User: The target is a hexapeptide-repeat transferase from Plantibacter, possibly a single domain of it: MARVYEEIEGRTGEVERYRHHPNGKGMVAARALIDPSAFIERTTFVEADADIRANAWIGAGTWIDRSAVIGEGAFIGANVHIGERCVIGRGARVGSDARLGADVQVAHGASVDRDARVADRTVVGSERPVMTEPTVRQTNRAPRRPRANGTDRFGKAA

The starting nanobody is: QVQLVESGGGSVQAGGSLRLSCAASGKTSSIKTMGWFRQAPGKEREGVAALIKPGDKKYYADSVKGRFTVSLDNAKNTVYLQMNSLKPEDTALYYCAASRFFVFDLSSSEDFDYWGQGTQVTVSA

This is the structural model for those sequences.
Amino acid sequence: MARVYEEIEGRTGEVERYRHHPNGKGMVAARALIDPSAFIERTTFVEADADIRANAWIGAGTWIDRSAVIGEGAFIGANVHIGERCVIGRGARVGSDARLGADVQVAHGASVDRDARVADRTVVGSERPVMTEPTVRQTNRAPRRPRANGTDRFGKAA
Amino acid sequence: QVQLVESGGGSVQAGGSLRLSCAASGKTSSIKTMGWFRQAPGKEREGVAALIKPGDKKYYADSVKGRFTVSLDNAKNTVYLQMNSLKPEDTALYYCAASRFFVFDLSSSEDFDYWGQGTQVTVSA
């Protein structure tokens, strides 16, 4: 391992550090909180202050923006953009090629269809995620693993 | 199916500046990373600078940090390389490259899907 962090310059010249997450090799900001059990596929990018909880499964080419929370056991497909400060509930599923705006909330167990375009501040599902609980390990709960290997019919990125 | 066309190369004296452009066309919405590579005669191709489109994240080879700046005009799908304080060792054929992936390692040219034909930069002492 020749280098643990890559230093990357942002739009205004600020330098942030990123590393490969061991489980899946996705690129994650040094300031992101990533549970070791979370799977983050190579070519996915996780920004600072994001919180990726246990057993989350995040597909390839996805962009998890700043301060987003990905709940325990959640499945995020390929080529998805999760906007800033989004909260993806426990066990929720976000289909490939979906784009979620800022401050979107996806209820526990709810689904966002592939190719969906979800506006800022939208609440998906009838219930909001519980935000006051600490991360809880769910050893008897298997994460869902969608096999969205193919390019989505959309082919778009955020 | 992305096409990349470089321009802006030329000859300049040491200490001078040049600005390279790379216009992308075709299915550009799939492109997440754009970058610049260079190859001097008799040498292996090396990465110079790259830009990851979300957030305009930029990174550079150590040999060019502080002298070169990469930038993107998203409306025109054009990436630029501003090359300042040029040195004779910067002489090379400069290639634009693009990837459908977030690529954070300039040594991995294999992760770039599309390549331009190159534009020559010659820096005289």
């Amino acid at each position: 391992m020749a280098r643990v962090y890559e230093e990357i310059e942002g739009r205004t010249g600020e330098v942030e550090r990123y590393r490969h997450h061991p489980n899946g090799k996705g690129m994650v900001a040094a300031r992101a909180l990533i549970d070791p059990s979370a799977f983050i596929e190579r070519t996915t990018f996780v920004e600072a202050d994001a919180d990726i909880r246990a057993n989350a499964w995040i597909g390839a080419g996805t962009w998890i923006d700043r301060s987003a929370v990905i709940g325990e056991g959640a499945f995020i497909g390929a080529n998805v953009h999760i906007g800033e400060r989004c909260v993806i509930g426990r066990g929720a599923r976000v289909g490939s090629d979906a784009r979620l705006g800022a401050d979107v909330q996806v209820a526990h167990g709810a689904s966002v269809d592939r190719d969906a375009r979800v506006a800022d501040r939208t609440v998906v599902g009838s219930e909001r995620p519980v935000m006051t609980e600490p991360t809880v390990r769910q050893t008897n709960r298997a994460p869902r693993r969608p096999r969205a290997n193919g390019t989505d019919r959309f082919g778009k990125a955020a | 199916q992305v096409q990349l066309v470089e321009s802006g190369g030329g000859s300049v004296q040491a200490g001078g500046s040049l600005r390279l452009s790379c216009a992308a066309s075709g299915k550009t919405s799939s492109i997440k990373t754009m970058g610049w590579f260079r190859q001097a005669p008799g040498k292996e191709r090396e990465g110079v600078a790259a830009l990851i489109k979300p957030g305009d994240k930029k990174y550079y080879a150590d040999s060019v940090k502080g002298r070169f700046t990469v930038s993107l005009d998203n409306a025109k799908n054009t990436v630029y390389l501003q090359m300042n304080s040029l040195k004779p060792e910067d002489t090379a054929l400069y290639y634009c490259a693009a990837s459908r992936f977030f690529v954070f390692d300039l040594s991995s040219s294999e992760d770039f899907d599309y390549w331009g034909q190159g534009t020559q930069v010659t820096v005289s002492a």

Where do they meet?

Reply: The nanobody's CDR2 and CDR3 loops cover target strands bearing Ile8, Met27, Phe45 and Trp63, bordered by charged residues such as Arg11, Arg42 and Glu47. Numbering is sequential along each chain, not by an antibody scheme. All structures and binding effects here are computed predictions, not laboratory measurements.

User: The first step mutates the nanobody's CDR2 with Pro54 to Trp, Asp56 to Glu and Lys57 to Trp, and CDR3 with Phe102 to Val. What happens?

Reply: Pro54 touches target Trp63, Asp56 pairs with Arg11, Lys57 meets Ile8, Phe45 and Glu47, and Phe102 covers Phe45, Gly61 and Trp63. Computed binding drops sharply, leaving no reliable placement. No mutation can be singled out, and the starting design remains the reference.

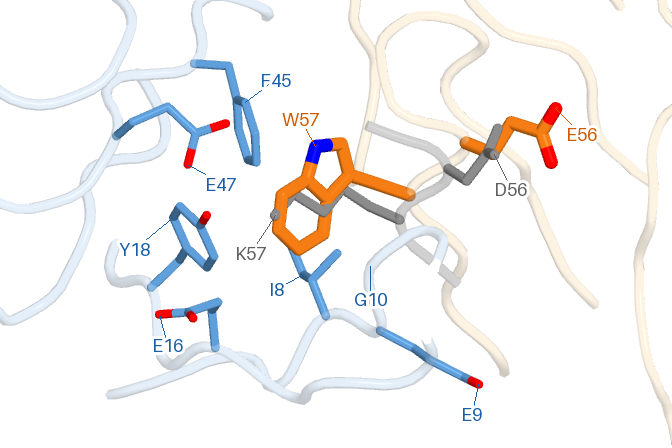
Lys57 to Trp and Asp56 to Glu near target Ile8, Phe45 and Glu47, with old side chains gray, new ones orange and target residues blue. Only one of the repeated predictions is pictured each time, with dashes for its possible hydrogen bonds; the text counts only contacts that most of the models share.

User: What about Lys58 to Ala alone?

Reply: Lys58 shares a backbone hydrogen bond with target Glu9. The mutant underperforms in silico, and its position is uncertain. Alanine has the same backbone groups, so that contact does not explain the loss.

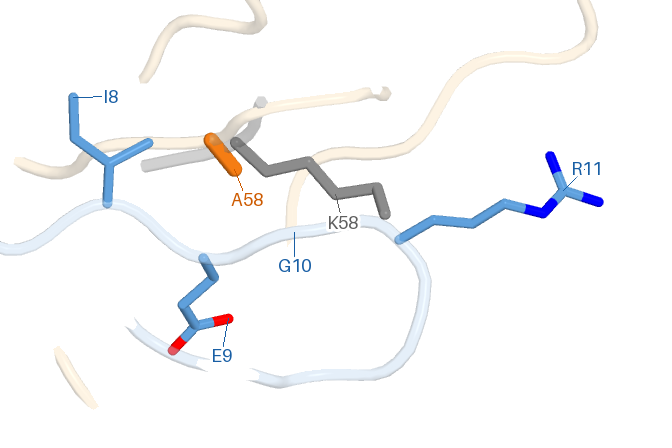
Lys58 to Ala beside target Ile8, Glu9 and Arg11.

User: And Asp105 to Phe, Leu106 to Ile, Ser107 to His and Phe112 to Trp?

Reply: None of these CDR3 residues touches the target consistently. Together the mutations bring a large predicted gain and become the reference. Phe105 and Ile106 hydrogen-bond through backbone to target Glu6, and Ile106 rests against His20 and Met27, while His107 and Trp112 find no stable partner. Nanobody Phe102 gains a backbone bond with Thr43, and Phe104 reaches Glu6. The loop probably sits better as a whole.

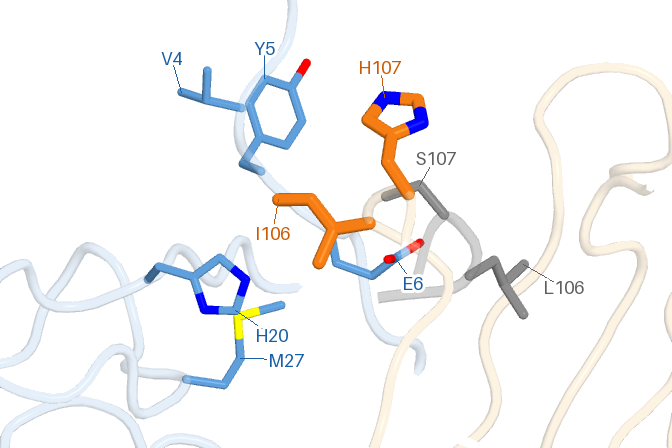
Leu106 to Ile and Ser107 to His near target Glu6, His20 and Met27, with the old binder overlaid on the new pose.

User: How do Gly55 to Tyr, Asp56 to Pro, Phe102 to Ile and Phe104 to Trp fare?

Reply: Gly55 and Asp56 graze the target around Arg11. Phe102 covers the Phe45 and Trp63 patch, and Phe104 touches Glu6, Ile8, Met27 and Phe45. The calculation strongly disfavors the set and settles on no dependable complex. Reshaping both aromatic contacts may contribute.

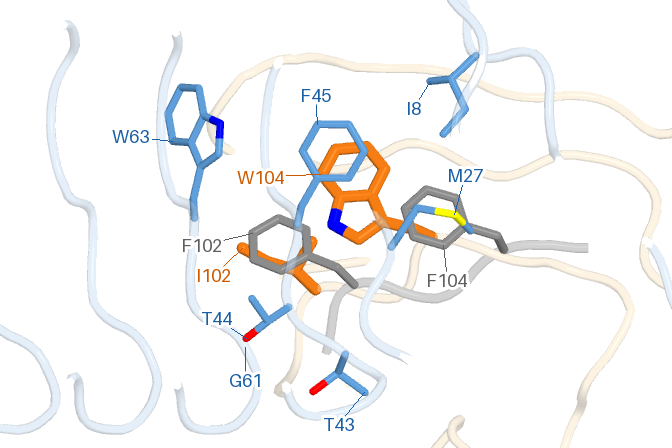
Phe104 to Trp and Phe102 to Ile near target Met27, Phe45 and Trp63.

User: What of Asp56 to Ser with Phe102 to Gly?

Reply: Asp56 skims target Glu9 to Arg11, while Phe102 lies over Phe45, Gly61, Thr62 and Trp63. Computed binding goes down. Ser56 hydrogen-bonds to Arg11 and nanobody Phe104 reaches Tyr18, but Gly102 hardly meets the target. Losing the ring likely outweighs those additions.

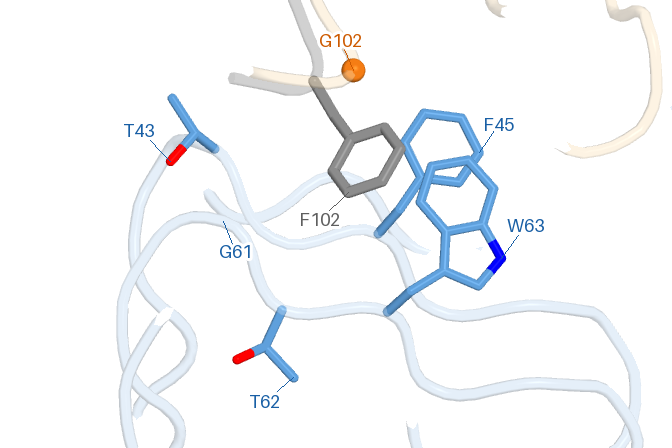
Phe102 to Gly opposite target Thr43, Phe45 and Trp63.

User: And Ile52 to Trp with Ile106 to Leu?

Reply: Ile52, in CDR2, touches target Phe45; Ile106 contacts Glu6, His20 and Met27. The pair is predicted to impair binding greatly. Trp52 adds contact with Trp63, but Leu106 merely touches Glu6, and Phe102 loses its backbone bond with Thr43. Either mutation might displace CDR3.

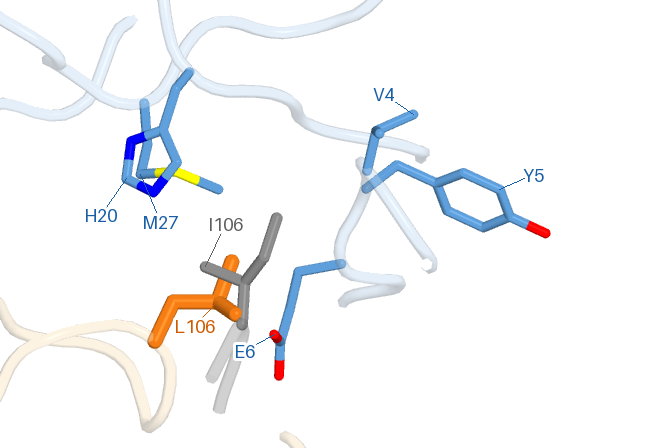
Ile106 to Leu near target Glu6, His20 and Met27.

User: What about Asp56 to Asn with Ile106 to Arg?

Reply: Asp56 brushes target Arg11, and Ile106 has its Glu6 bond and its contacts with His20 and Met27. This variant outperforms the reference in silico and replaces it. Asn56 leans against Arg11, and Arg106 hydrogen-bonds to the backbone of Arg3. A long polar side chain may suit this edge, though the mutations share the credit.

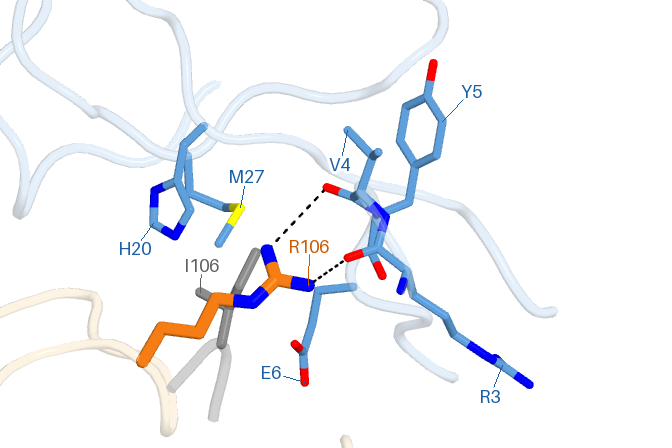
Ile106 to Arg near target Arg3, Glu6 and His20.

User: What does Phe104 to Ser do?

Reply: The ring lies against target Glu6, Ile8, Met27 and Phe45. Computed binding goes up, making this the reference. Ser104 hydrogen-bonds to Glu6 and still touches Met27, while nanobody Arg106 now contacts Glu6, forming a salt bridge. A small hydroxyl side chain probably suits the carboxylate better than a ring does.

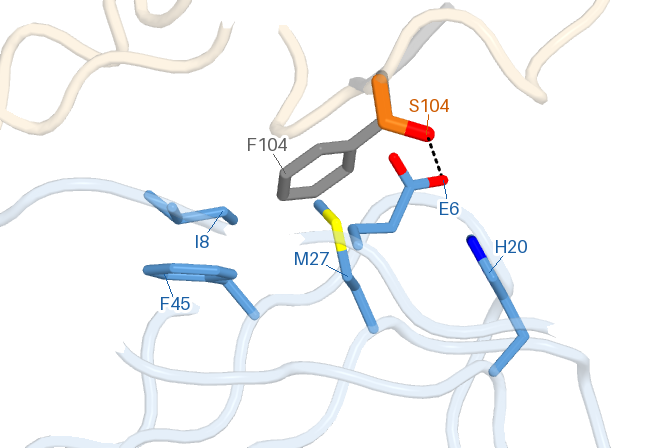
Phe104 to Ser near target Glu6, Met27 and Phe45.

User: And Phe102 to Tyr?

Reply: Phe102 bonds with the backbone of target Thr43 and covers Phe45, Gly61, Thr62 and Trp63. Predicted binding is essentially unchanged, so the reference stays. Tyrosine keeps all these contacts, suggesting that the shared ring is what matters. Nanobody Ile52 and Lys57 reach Trp63, and Lys57 bonds to Tyr18, without evident benefit.

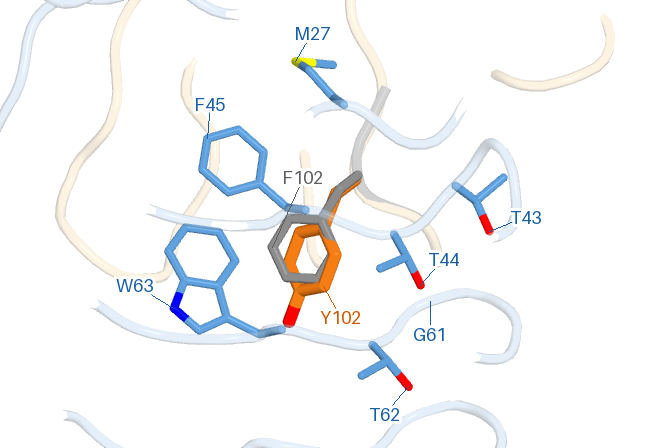
Phe102 to Tyr against target Thr43, Phe45 and Trp63.

User: How about Arg106 to Lys?

Reply: Arg106 pairs with target Glu6 but sits near the similarly charged Arg3. The calculation rates lysine about equally, and arginine stays. Lys106 touches Glu6 with neither the salt bridge nor the close approach to Arg3, so the two effects may cancel.

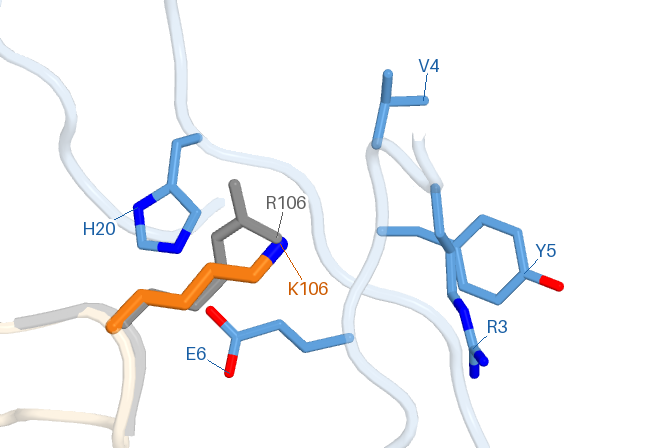
Arg106 to Lys near target Arg3 and Glu6.

User: What follows from Gly55 to Ala, Lys58 to Pro, Phe101 to Arg and Ser104 to Tyr?

Reply: Gly55 grazes target Arg11, Lys58 bonds with Glu9, Phe101 touches Thr43, and Ser104 meets Glu6 and Met27. The result is a large predicted loss, with no trustworthy arrangement. Proline lacks an amide hydrogen and could disrupt the backbone pairing with Glu9, among other possible causes.

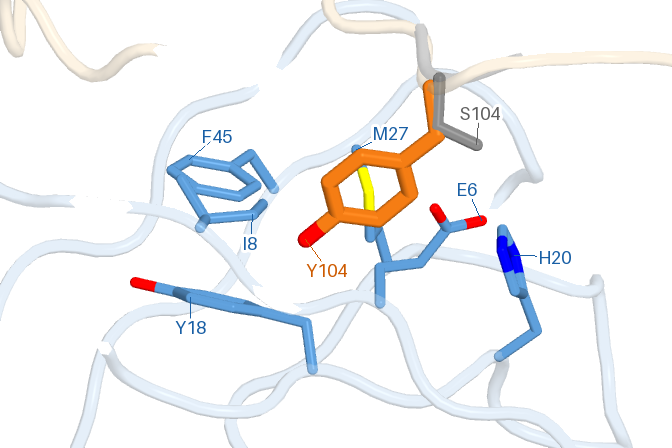
Ser104 to Tyr near target Glu6 and Met27, with the variant overlaid on the earlier design's pose.

User: And Phe101 to Leu with Ser104 to Tyr?

Reply: Phe101 rests on target Thr43, and Ser104 hydrogen-bonds to Glu6. The pair underperforms badly in silico. Leu101 keeps the Thr43 contact, and nanobody Lys57 bonds to Tyr18. Tyr104 touches Glu6, His20 and Met27 without the hydrogen bond, while Arg106 no longer rests against Glu6. Bulk at 104 is the likelier cause.

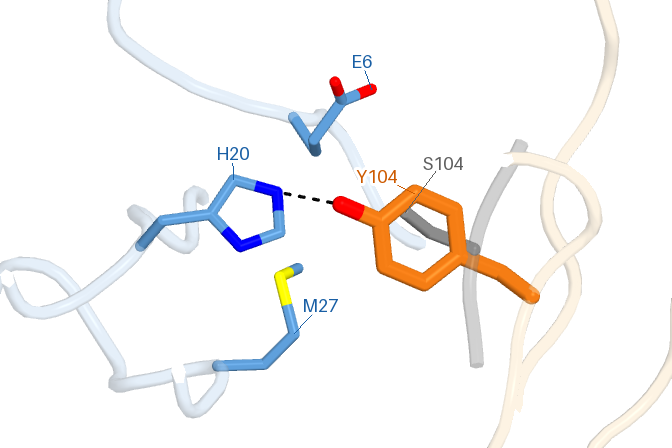
Ser104 to Tyr against target Glu6, His20 and Met27.

User: What about Lys58 to Thr, Tyr59 to Asp, Phe101 to Asn and Ser104 to Gly?

Reply: The original residues contact target Glu9, Ile8, Thr43 and Glu6, respectively. Computed binding falls steeply, and the nanobody cannot be placed with confidence. Losing the ring beside Ile8 and the hydroxyl beside Glu6 could both matter.

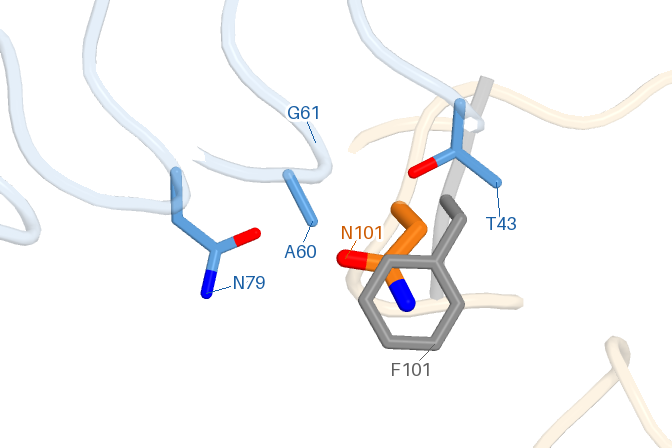
Phe101 to Asn near target Thr43, Ala60 and Gly61.

User: And Phe101 to Tyr, Phe102 to Trp, Val103 to Pro and His107 to Arg?

Reply: Phe101 touches target Thr43, Phe102 covers the aromatic patch, and Val103 brushes Met27. In this reference, His107 lies against Arg42 and bonds to its backbone. The set is heavily disfavored by the calculation, and its geometry is unresolved. Proline might distort CDR3, or Arg107 might repel Arg42.

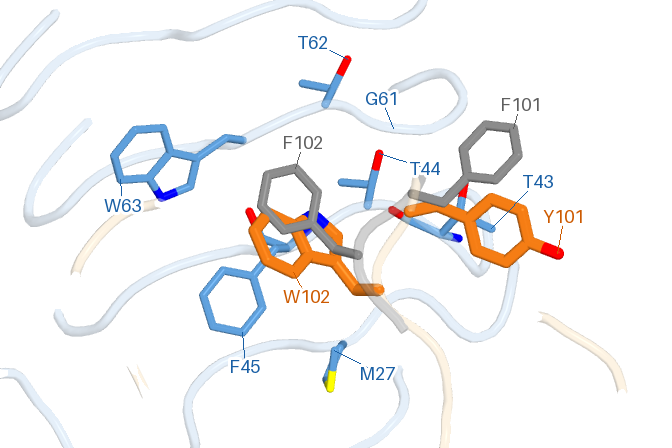
Phe102 to Trp and Phe101 to Tyr near target Thr43, Phe45 and Trp63, with the variant overlaid on the earlier design's pose.

User: How do Phe101 to Glu and Phe102 to Leu compare?

Reply: Both phenylalanines meet target Thr43, and Phe102 also spans Phe45, Gly61, Thr62 and Trp63. The mutations are predicted to impair binding severely. Glu101 hydrogen-bonds to Thr43 and nanobody Lys32 to Gly61, but Leu102 retains only Phe45 and Trp63. Lys57 also leaves Phe45, and His107 loses its Arg42 bond. Leucine probably fills the patch poorly, though the new charge may contribute.

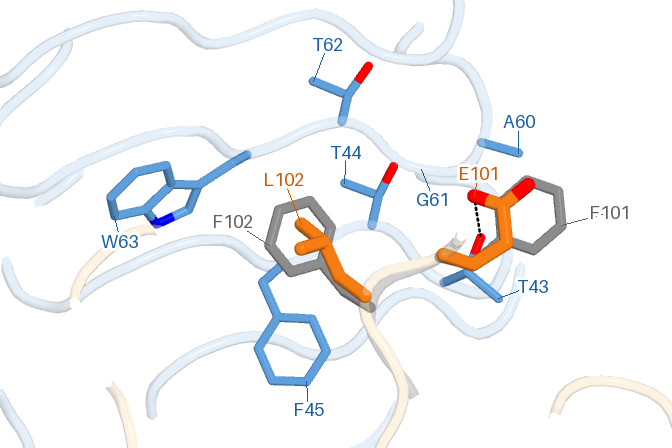
Phe102 to Leu and Phe101 to Glu near target Thr43, Phe45 and Trp63.

User: And Phe101 to Ala alone?

Reply: Phe101 touches only target Thr43. Computed binding holds about level, so the reference stands. Ala101 keeps that contact, while nanobody Gly55 gains a backbone bond with Arg11 and Lys57 reaches Tyr18 and Trp63. This ring appears dispensable.

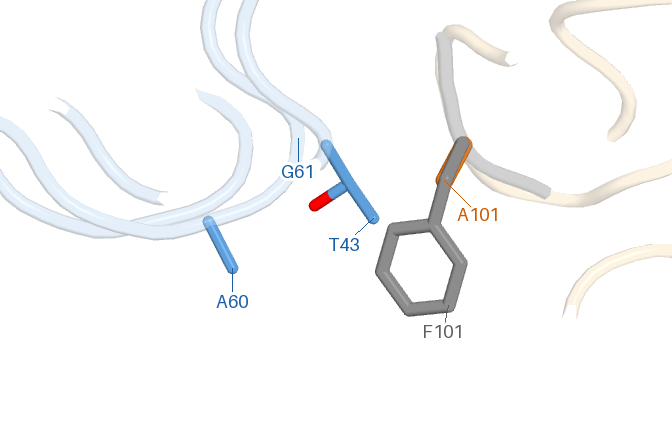
Phe101 to Ala beside target Thr43, Ala60 and Gly61.

User: Which design is best overall?

Reply: The one carrying Asp56 to Asn, Phe104 to Ser, Asp105 to Phe, Leu106 to Arg, Ser107 to His and Phe112 to Trp. It far outperforms the start in silico, with a confidently modelled interface.

Its sequence is: QVQLVESGGGSVQAGGSLRLSCAASGKTSSIKTMGWFRQAPGKEREGVAALIKPGNKKYYADSVKGRFTVSLDNAKNTVYLQMNSLKPEDTALYYCAASRFFVSFRHSSEDWDYWGQGTQVTVSA

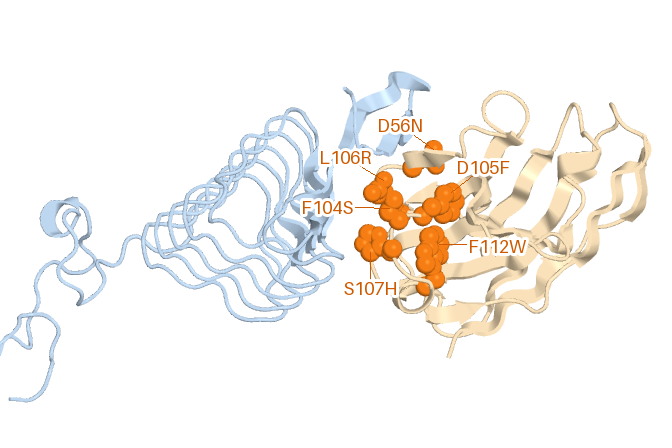
The whole final complex, with the target pale blue, the nanobody pale orange and side chains that differ from the start as orange spheres.

User: What does this target want from a binder?

Reply: The predictions favor Phe or Tyr at nanobody position 102, covering target Phe45 and Trp63 and pairing by backbone with Thr43. Beside target Glu6, they favor a small hydrogen-bonding serine at 104 and accept Arg or Lys at 106. Position 101 tolerates alanine.

The best model also keeps nanobody Ile52, Pro54, Lys57 and Tyr59 against the hydrophobic patch, and Lys58 along target Glu9. Around them, nanobody Lys57 pairs with Glu47, framework Lys65 with Glu7, Lys32 with Asn79, and His107 and Asp111 with Arg42, although these contacts are not tested individually.

The calculations argue against alanine at 58 and, less directly because other mutations accompany them, against non-aromatic residues or tryptophan at 102, large rings at 104, and tryptophan at 52.